Mutating a minibinder against a thioredoxin-like protein

The target is a thioredoxin-like fold domain-containing protein from Bacteroidota, or possibly one domain of it: MEKYLSYTRNLLLLIGLFVTDNGLSQIKPVAIMSLDSVMIQAPKPVLILLSTDWCQYCQMQKQQVRKNKKFIEKGNLFHYIEFDAESKETIRFQGKDYVYKPTGANIGTHELAVTLNGPDRLAYPTWILLDKDYQVLFRHGGVLRPYQINELIDTLEKAEH

The starting design is a helical minibinder of 63 residues: QNSSWVDAERRAKKLIKKAKSEGLSKKEKELAALLLRFIKIFKSDEKNEEKYRQDPERRRQQQ

The predicted pose of the binder on its target:
């Protein structure tokens, strides 16, 4: 009987070690449907990656930014969102509901993706930065290169002081 | 060009126009500087922007 208690205690210690061993924080995206709630509690810039599941460069970009050292260390300076432009969920954003809009057979785009993309042609990836008042600071089409990710984070840090 | 900077340039131009007529607050000056930094960081990479964009309409036509 005592052996089972010792084994369980050793297993808990091993689990603790794995948790503290570098699994390393990666930045965890905020769900876009939660954004209004988190913005009430912590108003700050919102960085959105507009993407789709079929967009290979979008998947590459997600991996690059999630592992970027400045992105992780300075992630408290902004809310990070990965938004699937072909999401079929109804999304509340700034107190208004947005829905998926079919445009052809098995083809469609979420209303909020069109709104965030703005007047330019719809293409992925697209990066959108909002300020704490939801105003667009910039939109960027295509991937962010490592130096651009680093300069973006440095710029947000300077703006905060 | 239909660059991704249109909104940032539009906001920056509005602030420059306001500066000439009314002056800018400290926060407005900081915002203008921020927008100009973002434009500088991203505008120089227009060819990369186009290369790494995937258009839903173009994707269907390629298949």

The site spans a target strand, which carries Leu137, Phe138, Arg139 and His140, and a nearby helix, which carries Gln148, Glu151, Leu152 and Thr155. The binder's second helix lies against both, its first helix meets the strand, and its later residues reach toward the target's Arg121 and Tyr57.

Nothing here is measured: the structures are computed, and each mutation's effect is inferred from how the modelled interface is rated. Every variant is built on and compared with the working design, meaning the best one so far.

1. The first variant combines D7E, I41V and R53D. The binder's Asp7 and Arg53 form salt bridges with the target's Arg139 and Asp120 respectively, and Ile41 rests against the target's Gln148 and Glu151. The variant is expected to be a weaker binder, and it cannot be placed reliably on the target. An aspartate near the target's Asp120 could be repelled, but any of the three mutations might be responsible.

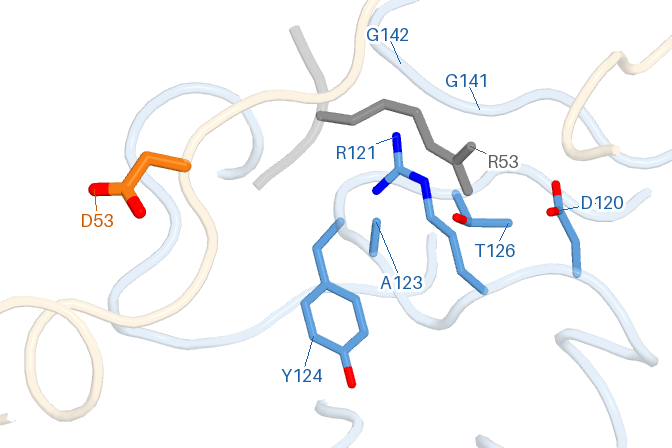
R53D laid onto the earlier design's pose, with the old side chain in gray, the new one in orange, and target residues including Asp120, Arg121 and Ala123 in blue. Dashes in these pictures mark polar contacts in a single prediction; some don't hold up in repeat predictions, and the text doesn't count them.

2. W5D, I41H and F42S come together. The binder's Trp5 grazes the target's Arg139, Ile41 lies on the target helix, and Phe42 sits among the target's Phe138, His140, Leu144 and Gln148. This variant scores below the working design. Its binding position is uncertain, though making three hydrophobic side chains polar plausibly removes useful packing.

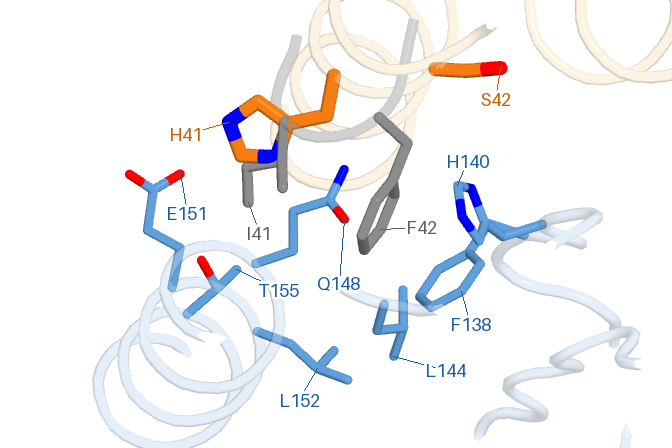
I41H and F42S laid onto the earlier design's pose, near the target's Phe138, His140, Gln148 and Glu151.

3. R53Y replaces the arginine that pairs with the target's Asp120 and lies close to its positively charged Arg121. The mutation is predicted to be harmless, with no gain either. Tyrosine keeps only the contact with the target's Ala123, which suggests that the salt bridge is dispensable.

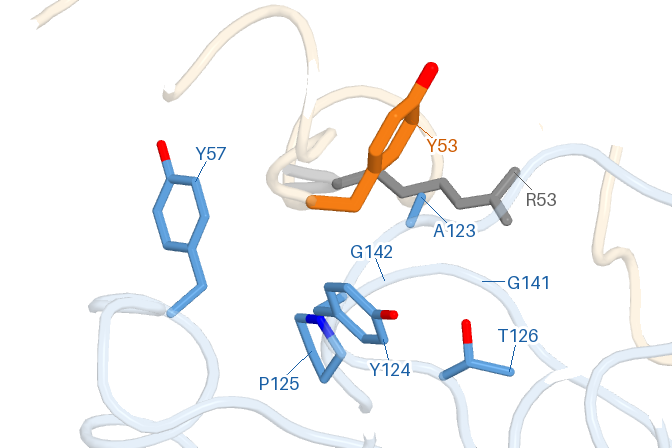
R53Y beside the target's Ala123, Tyr124 and Gly141.

4. N48D puts a negative charge on a binder residue that leans against the target's Arg145. It scores about level with the working design. Asp48 makes a salt bridge to that arginine, while the bridge from the binder's Arg53 to the target's Asp120 disappears, so gain and loss may cancel.

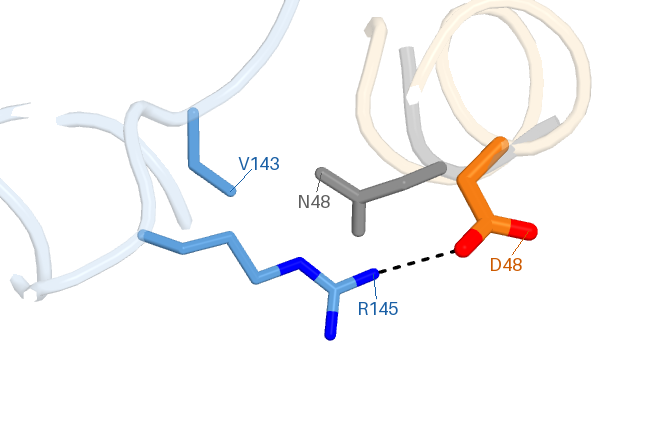
N48D with the target's Val143 and Arg145.

5. Q54L changes a glutamine that touches the target's Cys55 and Tyr57 and hydrogen bonds to the target backbone at Gln56, Tyr57 and Tyr124. Predicted binding is essentially unchanged. Leucine keeps the backbone bond to Tyr124 and adds contact with the target's Trp54, perhaps making up for the lost side-chain hydrogen bonds.

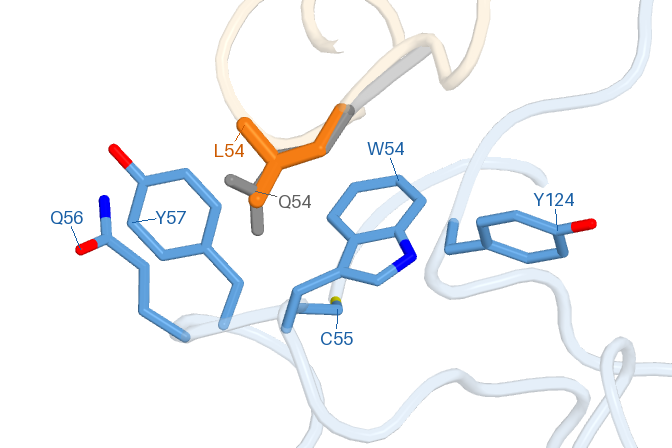
Q54L among the target's Trp54, Cys55, Tyr57 and Tyr124.

6. E49Q removes the charge from a glutamate that hydrogen bonds to the target backbone at Gly141. The variant is expected to be a much stronger binder and becomes the working design. Gln49 fits against the target's His140, Gly142 and Val143 and bonds to the backbone of Val143, while the binder's Trp5 reaches the target's Phe138. A neutral amide probably suits this exposed backbone because it can both donate and accept hydrogen bonds, and costs less to bury than a carboxylate.

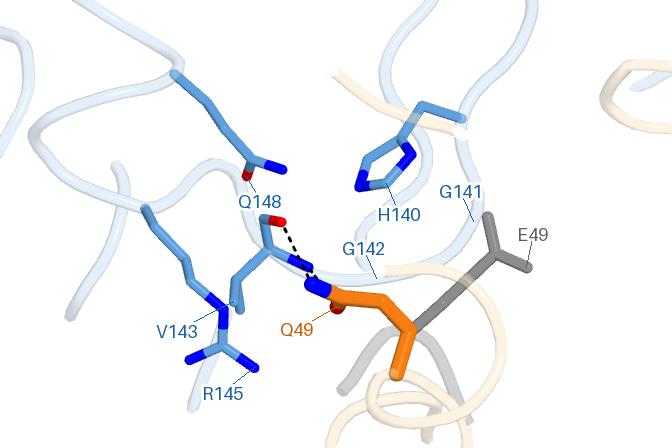
E49Q alongside the target's His140, Gly141, Gly142 and Val143.

7. S44R puts a long, charged side chain in place of a serine with no lasting target contact. It scores far below the working design. Arg44 only brushes the target's Tyr147, and the binder's Arg37 loses a salt bridge to the target's Glu151 and ends up near its Lys158. In this setting, the added charge seems to disturb an existing pair without finding a partner.

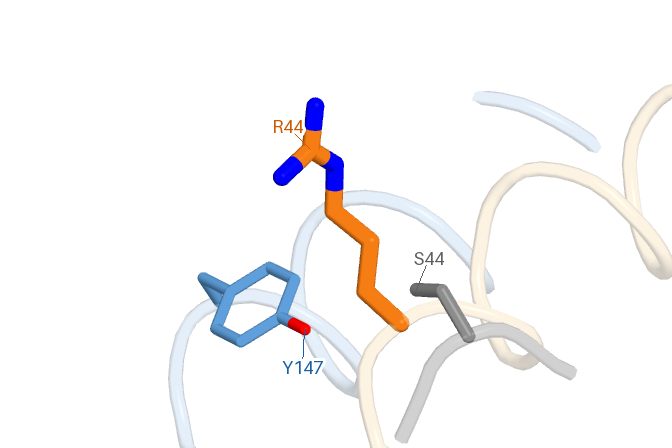
S44R and the target's Tyr147.

8. E30K reverses the charge of another binder residue that has no steady partner on the target. The predicted effect is neutral, and the mutation is set aside. Lys30 just reaches the target's Ala159 and His161, apparently too lightly to matter.

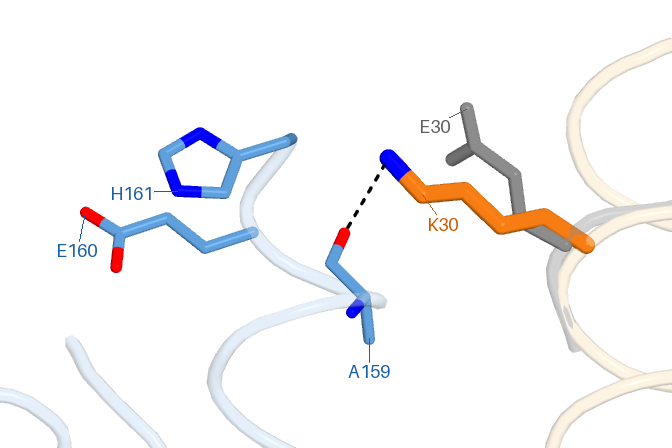
E30K near the target's Ala159, Glu160 and His161.

9. Y52R replaces an aromatic ring that lies against the target's Tyr57 and Val143. The result is a much poorer predicted binder. Arginine touches the same two residues, and new hydrogen bonds appear elsewhere, but the binder's Trp5 and Gln49 lose contact with the target's Phe138 and Gly142 respectively. Tyrosine may support the surrounding packing better than a flexible, charged chain does.

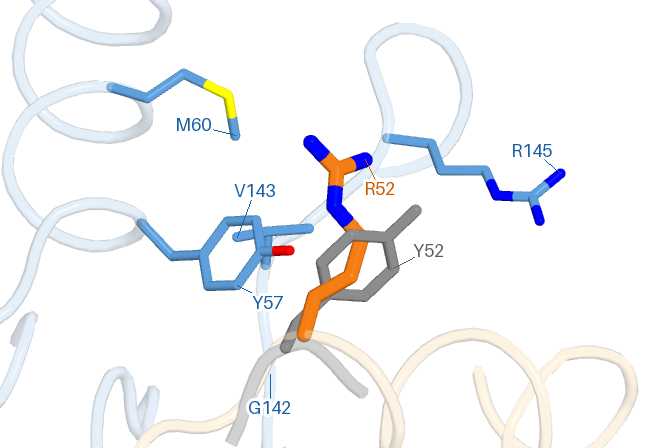
Y52R with the target's Tyr57, Val143 and Arg145.

10. E50D, Y52W and D55Y enlarge that same ring and alter two acidic binder residues, both paired with the target's Arg121. The combination is predicted to be harmful. Trp52 keeps the old ring's partners, Asp50 loses touch with the target, and Tyr55 rests on the target's Arg121 and Ala123. Losing both salt bridges may contribute, although the binder's Glu57 supplies a new one and the three effects cannot be separated.

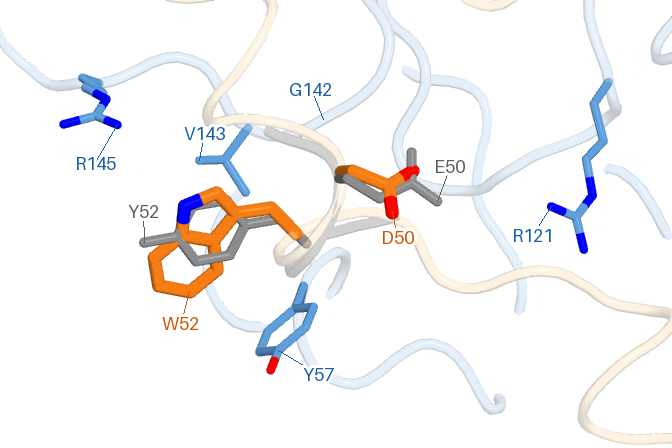
Y52W and E50D with the target's Tyr57, Arg121 and Val143.

11. I41M swaps the branched side chain on the target's Gln148 and Glu151 for a longer, more flexible one. It scores above the working design and is carried forward alongside E49Q. Met41 also reaches the target's Leu152, and the binder shifts so that its Asn2 and Ser4 hydrogen bond to the target's Asp120 and His140 respectively. The benefit could come from the longer reach, the new seating or both.

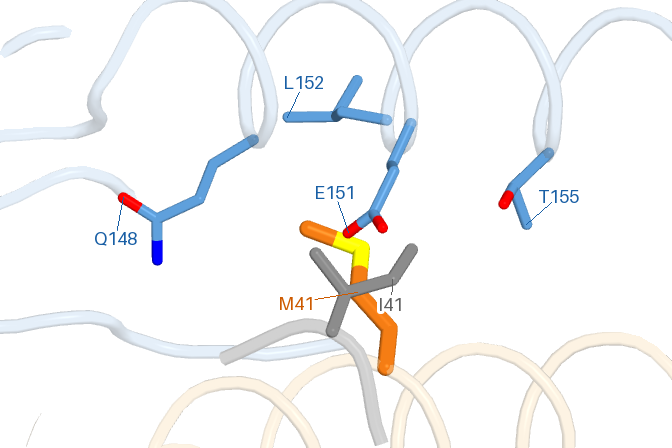
I41M against the target's Gln148, Glu151, Leu152 and Thr155.

12. F42E introduces an acid where the binder's ring meets the target's Phe138 and His140. This variant is expected to be a far weaker binder. No dependable bound arrangement emerges, probably because a carboxylate is a poor substitute for a hydrophobic ring in this aromatic patch.

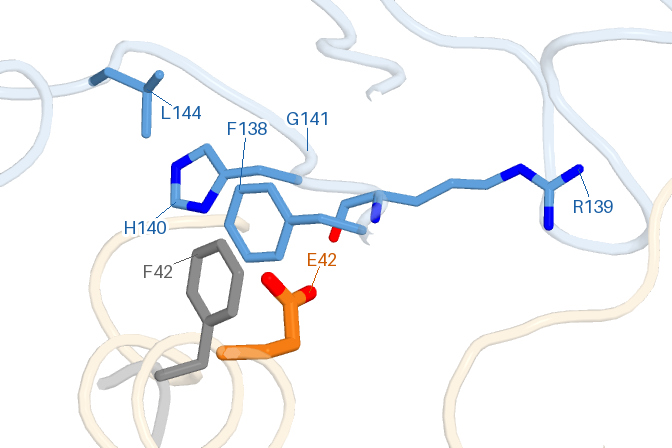
F42E near the target's Phe138, His140 and Leu144.

13. N2Y replaces the asparagine that holds the target's Asp120 through both side chain and backbone. The mutation is predicted to be very harmful. Tyr2 still touches Asp120, but both hydrogen bonds are gone and the binder moves, suggesting that the small amide helps anchor its N-terminus.

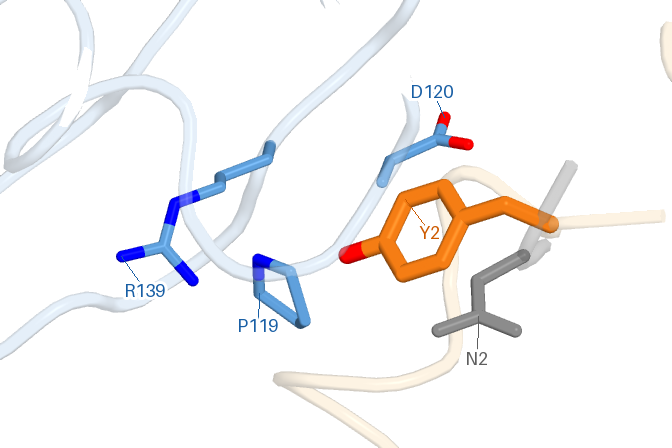
N2Y beside the target's Pro119, Asp120 and Arg139.

14. L35A, R37K and F42V all fall on the binder's second helix. Leu35 covers the target's Leu137, Arg37 lies along its Thr155 and Lys158, and Phe42 meets its Phe138 and His140. The variant scores far below the working design, and its contacts are too uncertain to describe. Shrinking two hydrophobic side chains probably leaves gaps, in keeping with the other losses of Phe42, though no single mutation can be blamed.

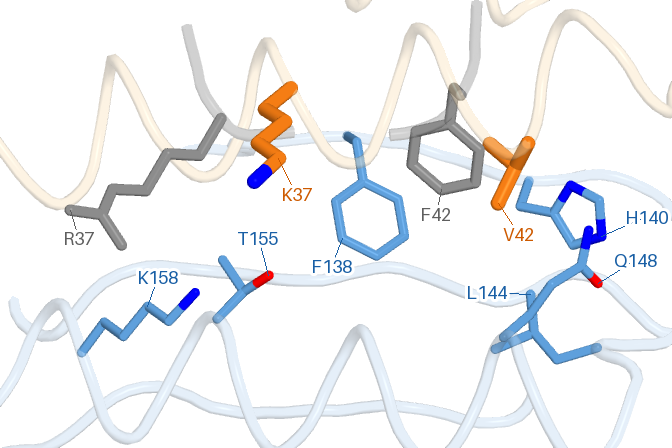
F42V and R37K with the target's Phe138, His140, Thr155 and Lys158.

15. S3P, E30K and S44R change three binder residues that lack stable target contacts. Together they give a better predicted binder, and all three join the working design. Pro3 still has no steady partner, Lys30 bonds to the target backbone at His161, and Arg44 forms a salt bridge with the target's Glu151. Tried alone before I41M, E30K is neutral and S44R very unfavorable, so the shifted pose may be what lets them find partners. Proline could also help by stiffening the binder's N-terminus, and the credit cannot be divided.

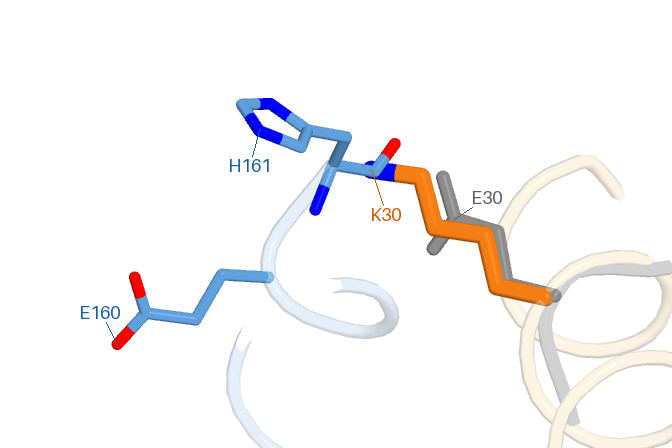
E30K with the target's Glu160 and His161.

16. A8L enlarges an alanine on the binder's first helix that only skims the target's Leu137. The variant is expected to bind much more weakly. Leu8 reaches the target's Phe138, but the binder shifts and its Asn2 lets go of the target's Asp120 entirely. The extra bulk seems to gain local packing at the expense of that anchor.

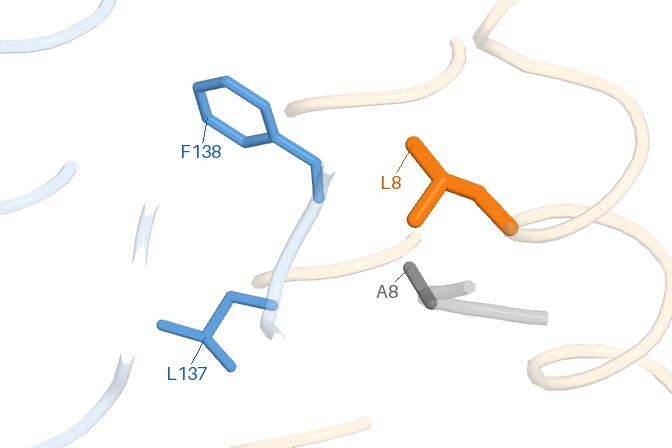
A8L next to the target's Leu137 and Phe138.

17. F38L, M41L and D45N are made together. The binder's Phe38 nestles among the target's Leu129, Phe138, Leu152 and Thr155, Met41 touches the target's Glu151, and Asp45 bonds to its Gln148 while sitting near Glu151's like charge. The variant scores about the same and is not kept. Leu38 contacts the target's Leu137, Phe138 and Thr155, Leu41 its Glu151 and Leu152, and Asn45 its Gln148. The leucines appear to preserve enough hydrophobic cover, and reduced repulsion may offset any loss.

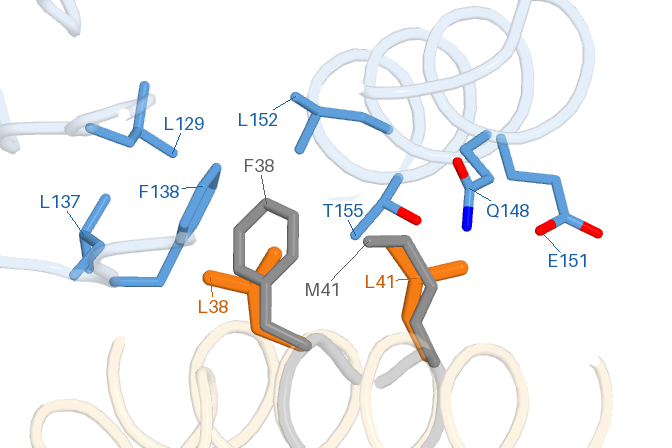
F38L and M41L among the target's Leu137, Phe138, Glu151, Leu152 and Thr155.

18. S4N enlarges the binder serine that hydrogen bonds to the target's His140. It yields a much poorer predicted binder. Asn4 keeps both the hydrogen bond and the packing against His140, so the contacts do not explain the drop.

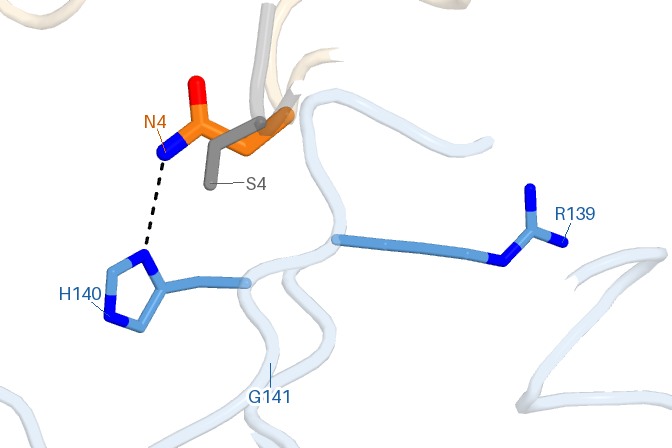
S4N beside the target's Arg139, His140 and Gly141.

The best design overall is variant 15, which carries S3P, E30K, I41M, S44R and E49Q, has a confidently modelled interface and scores far above the start: QNPSWVDAERRAKKLIKKAKSEGLSKKEKKLAALLLRFIKMFKRDEKNQEKYRQDPERRRQQQ

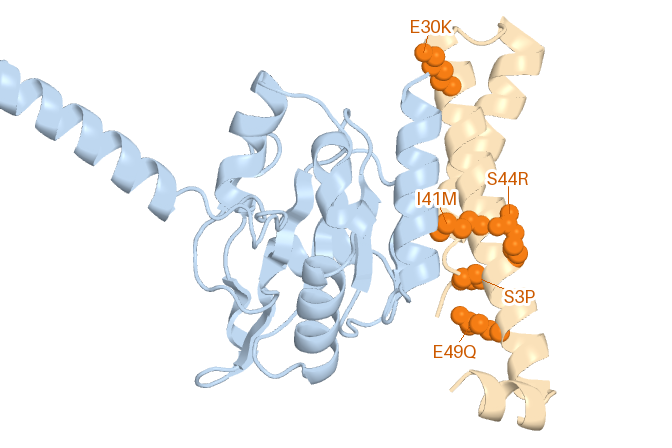
The final complex, with the target in pale blue, the binder in pale orange and the side chains that differ from the start as orange spheres.

The predictions favor a binder with a hydrophobic helix face, here Leu34, Leu35, Phe38 and Phe42, laid over the target's Leu137, Phe138 and Leu152. Phenylalanine is preferred at binder position 42, where every variant with a replacement scores lower. Methionine beats isoleucine at 41, while leucines at 38 and 41 are tolerated together with D45N.

Around that face, they favor small polar anchors, with the binder's Asn2 on the target's Asp120 and its Ser4 on the target's His140. The binder's Asp7, Arg11 and Arg44 pair with the target's Arg139, Asp131 and Glu151 respectively, though no variant isolates the value of those bridges. Glutamine is preferred to glutamate at binder position 49, and tyrosine to arginine at 52, but both preferences come from an earlier pose, and neither residue is among the final design's main contacts.

The changes predicted to be worth avoiding are extra bulk at binder positions 2, 4 and 8, an acid at 42, and an arginine at 44 when the pose leaves it without an acidic partner.